# Redesigning a Minibinder Against Ribosomal Protein L7A

## The target and its site

The target is the large subunit ribosomal protein L7A from Candidatus Fimimonas, a component of the ribosome; the sequence used may be one domain of it.

Target sequence: MDNNTERTVVGKKQILRFTKANELKRIRIATDADADYVRAIVSVAKAHNVPVETEDTMEQIAHRYGIDVPCGAVGFLK

The site combines three kinds of surface. One helix presents Lys13, Gln14 and Arg17, two of them positively charged. Beside it lie Val10, in a strand, and a loop of Asp68, Val69 and Pro70, which adds a negative charge and two nonpolar side chains.

The binder is a 75-residue minibinder that meets this site with two helices.

Starting binder sequence: HHHEEEHMTPEEILRRFLRKTLALIVFVLENIILDFEDFLREGNPEKFIEELKEDFEFFIKHLKKIIEEYQQQLQ

Predicted complex (target, then binder):
């Protein structure tokens, strides 16, 4: 219900680009994402003061936000 | 007891396969475009080659999974 109204970007490369552009209000990283994947996103998110949430698995993120590709993270646009 | 929704028809299996495959193709192409944009901005060829390899490795790995899933569901 609520996840259908939030604008998102999916995956490490898009999240890093939009984080550096200061266009994300928060990031959700999958609990089962690869450690290097998580480290890359967290370091940039920290540098740009973007909150990071780690409450959902990749499967839960895909289902909640209607994502058809494997993804370890989703970013929410301002 | 109505549990038929747990079993997909051949048409639903094909639609799911096509949807996932097209989504994967678009996603990988978008990432490749980002790799080129980062290279044009930063001029770092080693980073560009590494990112491009990652994009193709991701594509092949997940396309194989999608194909295997499709074949398994048709059996």
């Amino acid at each position: 219900m609520d996840n259908n109204t939030e604008r998102t970007v999916v995956g490490k490369k898009q999240i890093l680009r939009f984080t550096k552009a200061n266009e994300l209000k928060r990031i959700r990283i999958a609990t089962d994402a690869d450690a290097d994947y998580v480290r890359a996103i967290v370091s940039v998110a920290k540098a740009h003061n973007v909150p990071v949430e780690t409450e959902d698995t990749m499967e839960q993120i895909a289902h909640r936000y209607g994502i058809d590709v494997p993804c370890g993270a989703v970013g929410f646009l301002k | 007891h109505h549990h038929e929704e747990e079993h997909m028809t051949p048409e639903e299996i094909l639609r799911r396969f096509l949807r996932k495959t097209l989504a994967l193709i678009v996603f990988v192409l978008e990432n490749i475009i980002l790799d080129f944009e980062d290279f044009l901005r930063e001029g770092n060829p080693e980073k560009f080659i590494e990112e491009l390899k990652e994009d193709f490795e991701f594509f092949i790995k997940h396309l194989k999974k999608i194909i295997e899933e499709y074949q398994q569901q048709l059996q």

In the starting model, binder Arg19 forms a salt bridge with target Asp68, and Ala23 packs beside it. Phe27 covers Val10, Gly11 and Val69. Leu34 rests against Lys13, Gln14 and Arg17, while Glu30 hydrogen-bonds to Gln14. Binder acids surround the basic residues: Asp35, Glu51 and Asp55 pair with Lys13, and Glu37 with Arg17. Phe58 and His62 touch Pro70.

Structures and changes in binding alike are computed predictions, not laboratory measurements. Each step alters the parent, the best design so far.

## Arg19→Leu and Ala23→Ser

The first step changes two neighbours on helix 1, Arg19→Leu and Ala23→Ser. The modelled interaction gets weaker, and the parent stays. In the parent, both residues pack on target Asp68, and Arg19 also pairs with its charge. The variant's placement is too uncertain to read new contacts. Leucine cannot form a salt bridge, which probably contributes, but the serine's share is unknown.

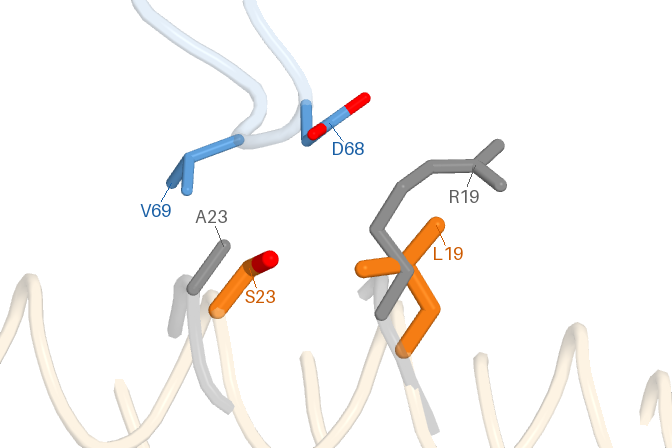
Close-up of Arg19→Leu and Ala23→Ser, with old side chains gray, new ones orange, and target Asp68 and Val69 blue. Here and below, any dashes link polar atoms that lie close in one sampled model; a bond that most other predictions lack is treated as absent in the text.

## Ala23→Val and Glu37→Lys

Here Ala23→Val enlarges a small side chain, and Glu37→Lys reverses a charge. The modelled interaction gets weaker, so the parent is kept. Glu37 holds a salt bridge with target Arg17, and Ala23 packs on Asp68; the model does not settle on a dependable pose for the variant. A lysine would bring like charge towards Arg17, a plausible cause, though the two mutations are not separated.

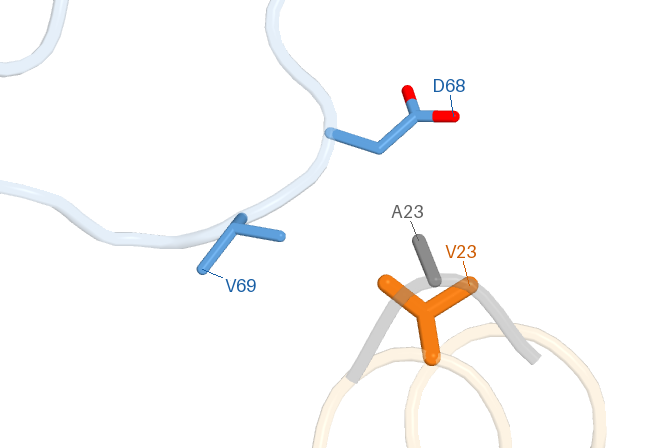
Close-up of Ala23→Val beside target Asp68 and Val69.

## Phe27→Ala and Asp35→Ser

This step trims an aromatic residue, Phe27→Ala, and removes an acid, Asp35→Ser. The modelled interaction gets much weaker; the parent remains. Phe27 covers target Val10, Gly11 and Val69, while Asp35 pairs with Lys13. No reliable arrangement replaces these contacts. Alanine offers far less nonpolar surface and serine has no charge, so either loss could matter.

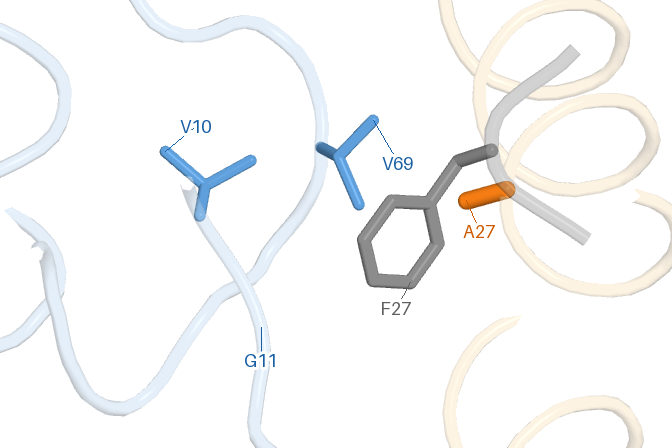
Close-up of Phe27→Ala facing target Val10, Gly11 and Val69.

## Phe27→Ile and Glu54→Tyr

Phe27→Ile keeps the position nonpolar but removes the ring, and Glu54→Tyr adds a ring on helix 2. The modelled interaction gets much weaker, and the mutations are dropped. Glu54 has no steady target contact in the parent, whereas Phe27 packs on Val10, Gly11 and Val69. The variant's pose is not trustworthy. Isoleucine may not replace the flat aromatic surface, but Tyr54 could equally be at fault.

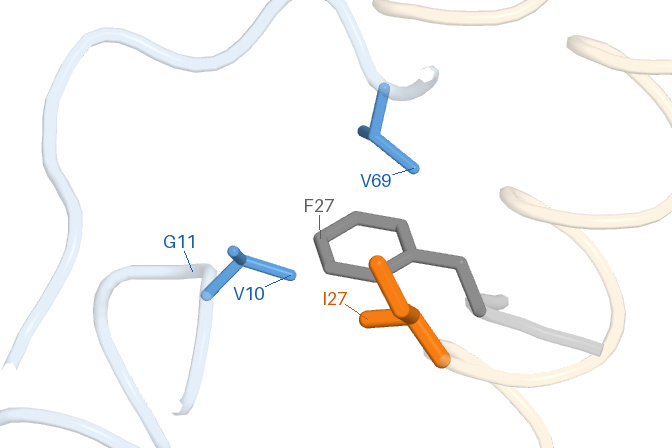
Close-up of Phe27→Ile facing target Val10, Gly11 and Val69.

## Glu12→Gln and Leu34→Ile

Glu12→Gln neutralizes an acid near the start of helix 1, and Leu34→Ile exchanges one nonpolar side chain for another of equal size. The modelled interaction gets stronger, and the pair enters the parent. Residue 12 has no steady target contact before or after. Residue 34 packs on target Lys13, Gln14 and Arg17 in both forms. The contacts therefore do not explain the gain, nor show which mutation brings it.

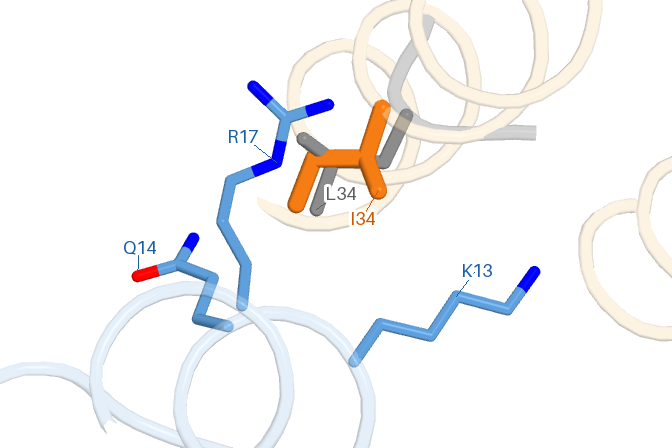
Close-up of Leu34→Ile against target Lys13, Gln14 and Arg17.

## Lys20→Arg and Asp55→Tyr

Lys20→Arg preserves a positive charge, while Asp55→Tyr replaces a helix 2 acid with a neutral aromatic. The modelled interaction gets much weaker, leaving the parent unchanged. Lys20 only grazes target Asp68, but Asp55 forms a salt bridge with Lys13. The new pose is unclear. Tyrosine cannot supply the lost negative charge, which may be the larger problem, although the mutations arrive together.

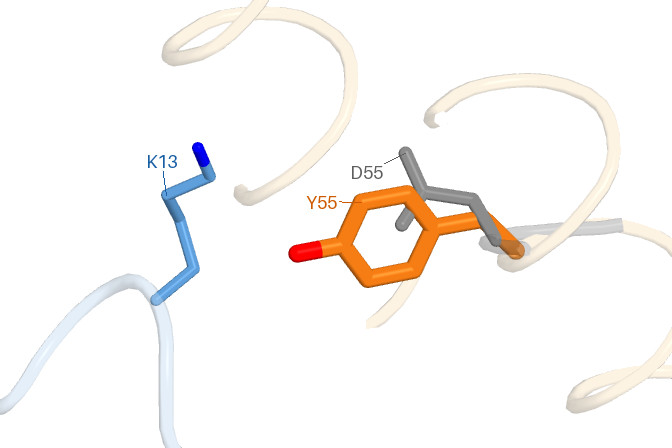
Close-up of Asp55→Tyr near target Lys13.

## Arg19→Ile

Arg19→Ile is tested alone. The modelled interaction gets weaker, and Arg19 is retained. Its packing and salt bridge with target Asp68 disappear, and Ile19 finds no steady contact instead. The hydrogen bond from binder Glu30 to Gln14 is lost as well. A nonpolar side chain cannot answer Asp68's charge, the likeliest reason for the decline.

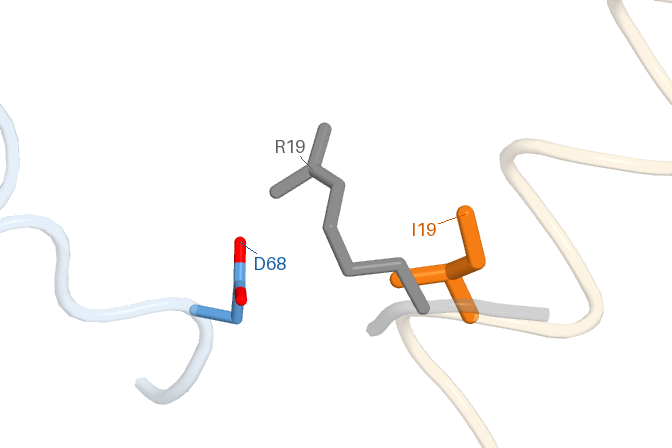
Close-up of Arg19→Ile beside target Asp68.

## Asp38→Asn and Arg41→Glu

Two mutations fall towards the end of helix 1: Asp38→Asn removes a negative charge, and Arg41→Glu turns a positive one negative. The modelled interaction gets stronger, and both are carried forward. Neither position makes steady target contact before or after, so the contacts offer no direct explanation. Arg41 did sit near target Arg17 in the starting model; relief of that like-charge repulsion is possible, but unproven.

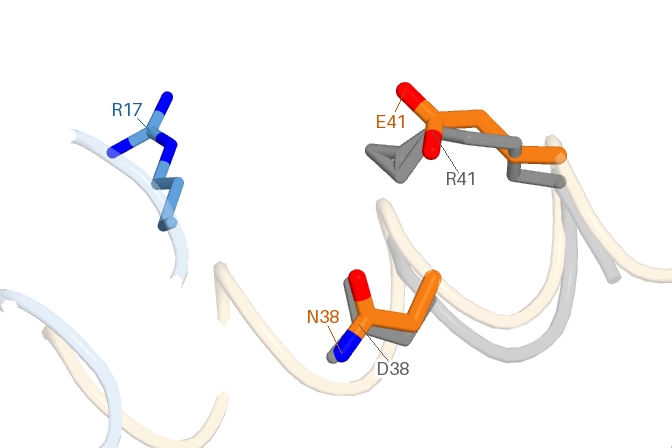
Close-up of Asp38→Asn and Arg41→Glu in the neighbourhood of target Arg17.

## Ile13→Lys and Ile34→Leu

Ile13→Lys introduces a charge, and Ile34→Leu restores the starting residue at position 34. The modelled interaction gets weaker, so the parent keeps both isoleucines. Residue 13 has no steady target contact in either version, and residue 34 still packs on Lys13, Gln14 and Arg17. Nothing in these contacts accounts for the decline, which cannot be assigned to one mutation.

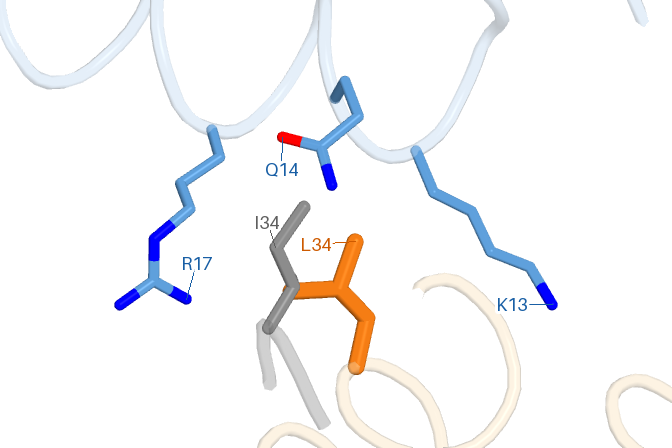
Close-up of Ile34→Leu against target Lys13, Gln14 and Arg17.

## Arg19→Leu

Now Arg19→Leu stands by itself. The modelled interaction gets much weaker, and the parent is retained. As with isoleucine, the packing and salt bridge with target Asp68 vanish without a steady replacement; binder Phe58 also loses its packing on Pro70. The result again suggests that this position needs a positive charge rather than simply a nonpolar surface.

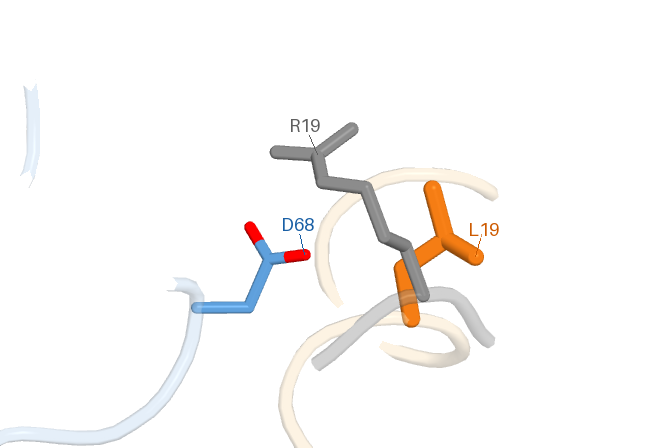
Close-up of Arg19→Leu beside target Asp68.

## Asp55→Asn

Asp55→Asn is a narrow test, nearly unchanged in size but without the charge. The modelled interaction gets weaker, and Asp55 stays. Asn55 exchanges the salt bridge with target Lys13 for a hydrogen bond, while binder Asp35 gains packing on the same lysine. These contacts do not make up the difference, which suggests that the full negative charge is valuable here.

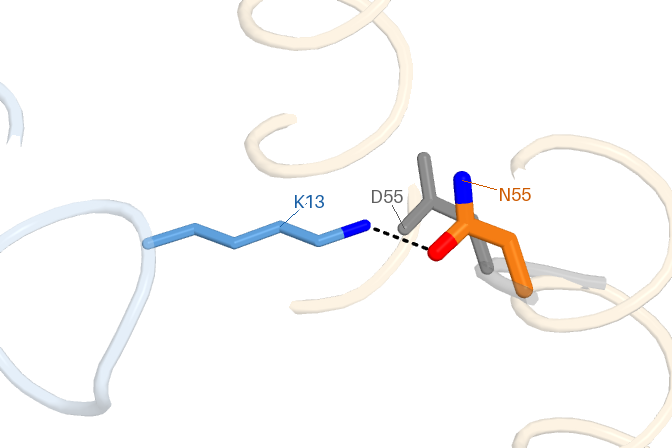
Close-up of Asp55→Asn near target Lys13.

## Ile34→Val and Asp35→Lys

Ile34→Val shortens a nonpolar side chain, and Asp35→Lys reverses the adjacent charge. The modelled interaction gets much weaker; neither mutation is kept. In the parent, Ile34 packs on target Lys13, Gln14 and Arg17, and Asp35 pairs with Lys13. The variant gives no pose firm enough to interpret. Setting lysine against lysine would favour repulsion, a likely contributor, but valine's effect is not isolated.

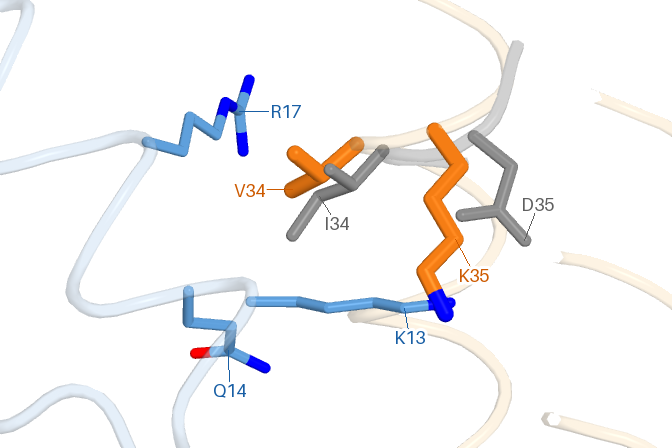
Ile34→Val and Asp35→Lys laid onto the earlier design's pose, with target Lys13, Gln14 and Arg17.

## Ile34→Arg and Asp55→Leu

Ile34→Arg places a positive charge at the helix 1 contact, and Asp55→Leu removes a negative one from helix 2. The modelled interaction gets much weaker, and the parent stands. Ile34 packs on Lys13, Gln14 and Arg17; Asp55 forms a salt bridge with Lys13. The altered complex is poorly defined. Both mutations make the binder less suited to a basic surface, which may explain the drop without dividing the blame.

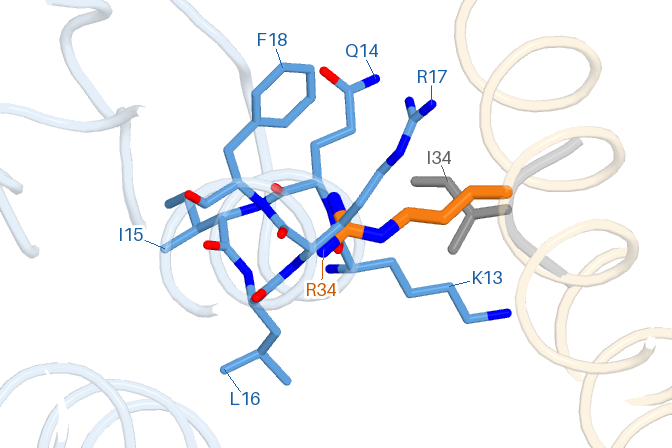
Ile34→Arg laid onto the earlier design's pose, with target residues from Lys13 to Phe18.

## Glu30→Ile

Glu30→Ile replaces a charged residue in the middle of helix 1 with a nonpolar one. The modelled interaction gets stronger, and Ile30 joins the parent. Glu30's hydrogen bond to target Gln14 gives way to packing on that residue, while neighbouring Asn31 gains a hydrogen bond to it. Phe58 loses its contact with Pro70. Nonpolar contact beside Gln14, with Asn31 meeting its polar group, may outweigh that loss.

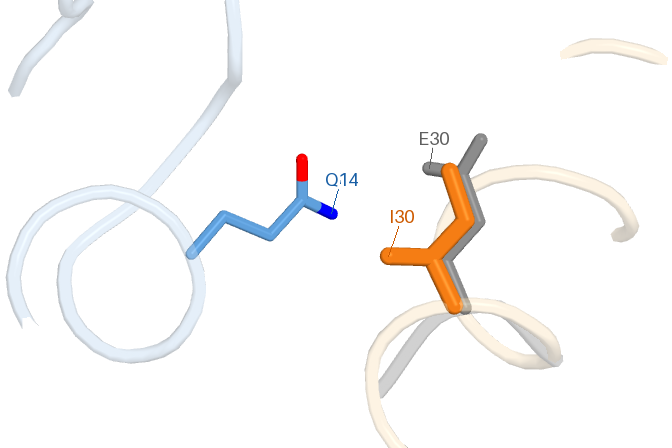
Close-up of Glu30→Ile beside target Gln14.

## Ala23→Gly and Phe27→Trp

Ala23→Gly removes a small side chain, and Phe27→Trp enlarges the aromatic one. The modelled interaction gets weaker, so the parent is unchanged. Trp27 still packs on target Val10 and Val69; its side chain hydrogen-bonds to Val10's backbone, and its own backbone hydrogen-bonds to Gln14. Gly23 gives up Ala23's packing on Asp68 for slight contact with Val69. Added hydrogen bonds do not guarantee a gain; lost packing at position 23 may offset them.

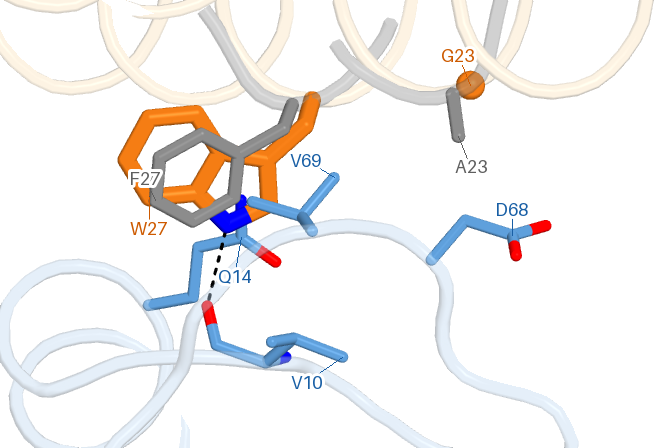
Close-up of Ala23→Gly and Phe27→Trp with target Val10, Gln14, Asp68 and Val69.

## Ile34→Trp

Ile34→Trp is made alone, putting a large aromatic in place of a medium-sized side chain. The modelled interaction gets much weaker, and Ile34 remains. The parent's packing on Lys13, Gln14 and Arg17 has no dependable successor. Tryptophan is probably too bulky for this contact.

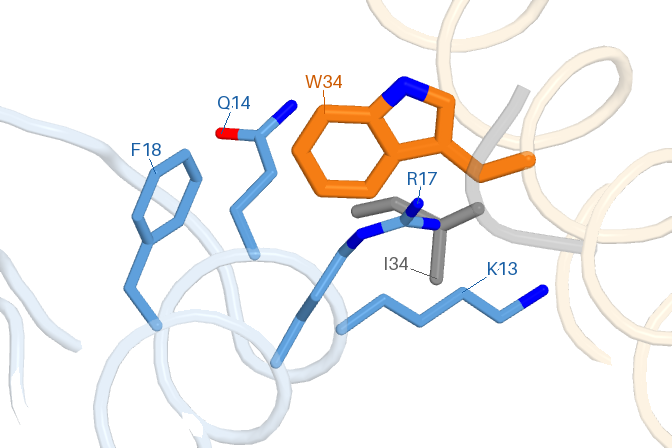
Close-up of Ile34→Trp with target Lys13, Gln14, Arg17 and Phe18.

## Ile34→Phe and Glu37→Arg

Ile34→Phe tries a smaller aromatic than tryptophan, alongside the charge reversal Glu37→Arg. The modelled interaction gets much weaker, and the parent persists. Ile34's packing and Glu37's salt bridge with target Arg17 are both put at risk, and the resulting pose is uncertain. Arginine facing arginine is unfavourable by charge, but phenylalanine's bulk could also contribute.

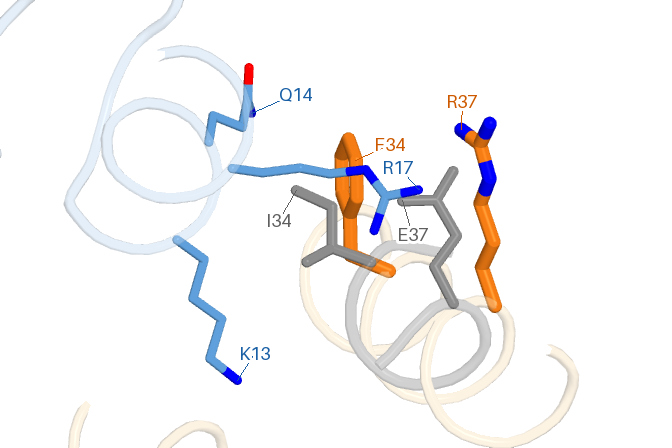
Close-up of Ile34→Phe and Glu37→Arg with target Lys13, Gln14 and Arg17.

## Ala23→Lys and Ile34→Glu

Ala23→Lys and Ile34→Glu place charges where the parent has small or medium nonpolar side chains. The modelled interaction gets much weaker, and neither is adopted. On paper the charges suit their surroundings: lysine near target Asp68, glutamate near Lys13 and Arg17. Yet no trustworthy pose emerges. Lost nonpolar packing may cost more than the opposite charges return, though the two positions are not tested separately.

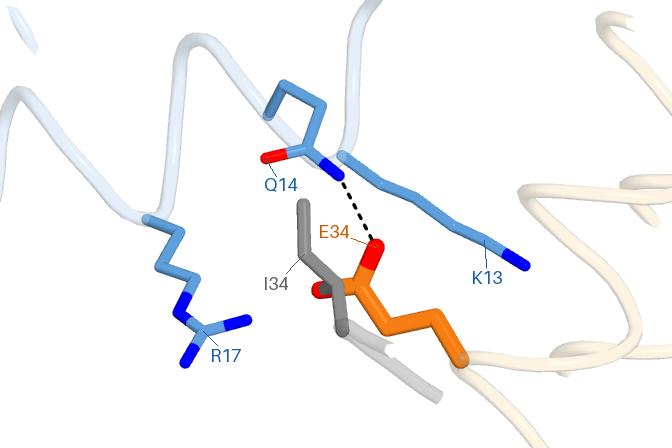
Close-up of Ile34→Glu with target Lys13, Gln14 and Arg17.

## The resulting design

The best design overall carries Glu12→Gln, Glu30→Ile, Leu34→Ile, Asp38→Asn and Arg41→Glu. Its modelled interaction is much stronger than that of the starting design, and its predicted interface is confident.

Final binder sequence: HHHEEEHMTPEQILRRFLRKTLALIVFVLINIIIDFENFLEEGNPEKFIEELKEDFEFFIKHLKKIIEEYQQQLQ

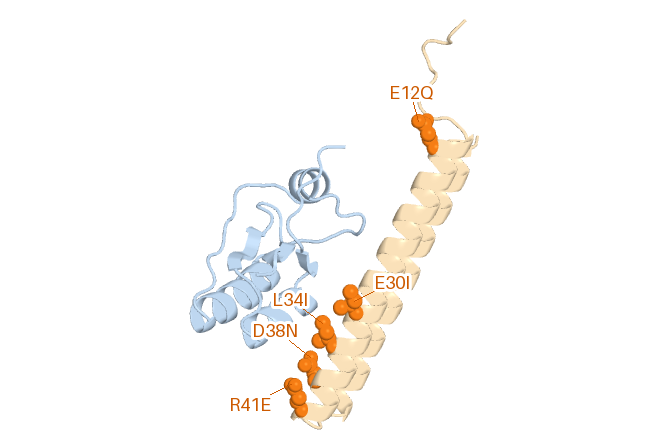
The whole final complex, target pale blue and binder pale orange, with side chains that differ from the start as orange spheres.

## What this target wants from a binder

The predictions favor a nonpolar strip along helix 1, framed by charges opposite to the target's. At position 19, arginine suits Asp68: leucine and isoleucine each weaken the modelled interaction when tested alone. Around Lys13 and Arg17, the binder needs acids. Asp55 has the clearest support, since even asparagine is weaker; Asp35 and Glu37 fit the same pattern, but their replacements always came with other mutations. Glu51 also pairs with Lys13, but is never varied.

Within the strip, position 30 favors isoleucine over glutamate, a result isolated by a single mutation. Position 34 appears to want a medium-sized nonpolar side chain, with isoleucine in the best design. Tryptophan alone is much worse there; the evidence against leucine, valine, phenylalanine, arginine and glutamate is shared with partner mutations. Phenylalanine at 27 and alanine at 23 survive every challenge, but no replacement at either position is tested alone.

The predictions thus advise against removing the charge that meets Asp68, placing positive charges against Lys13 or Arg17, and forcing bulk into position 34. They also caution against counting contacts as proof of improvement: some gains occur without a visible change at the interface, and new hydrogen bonds can accompany a weaker result.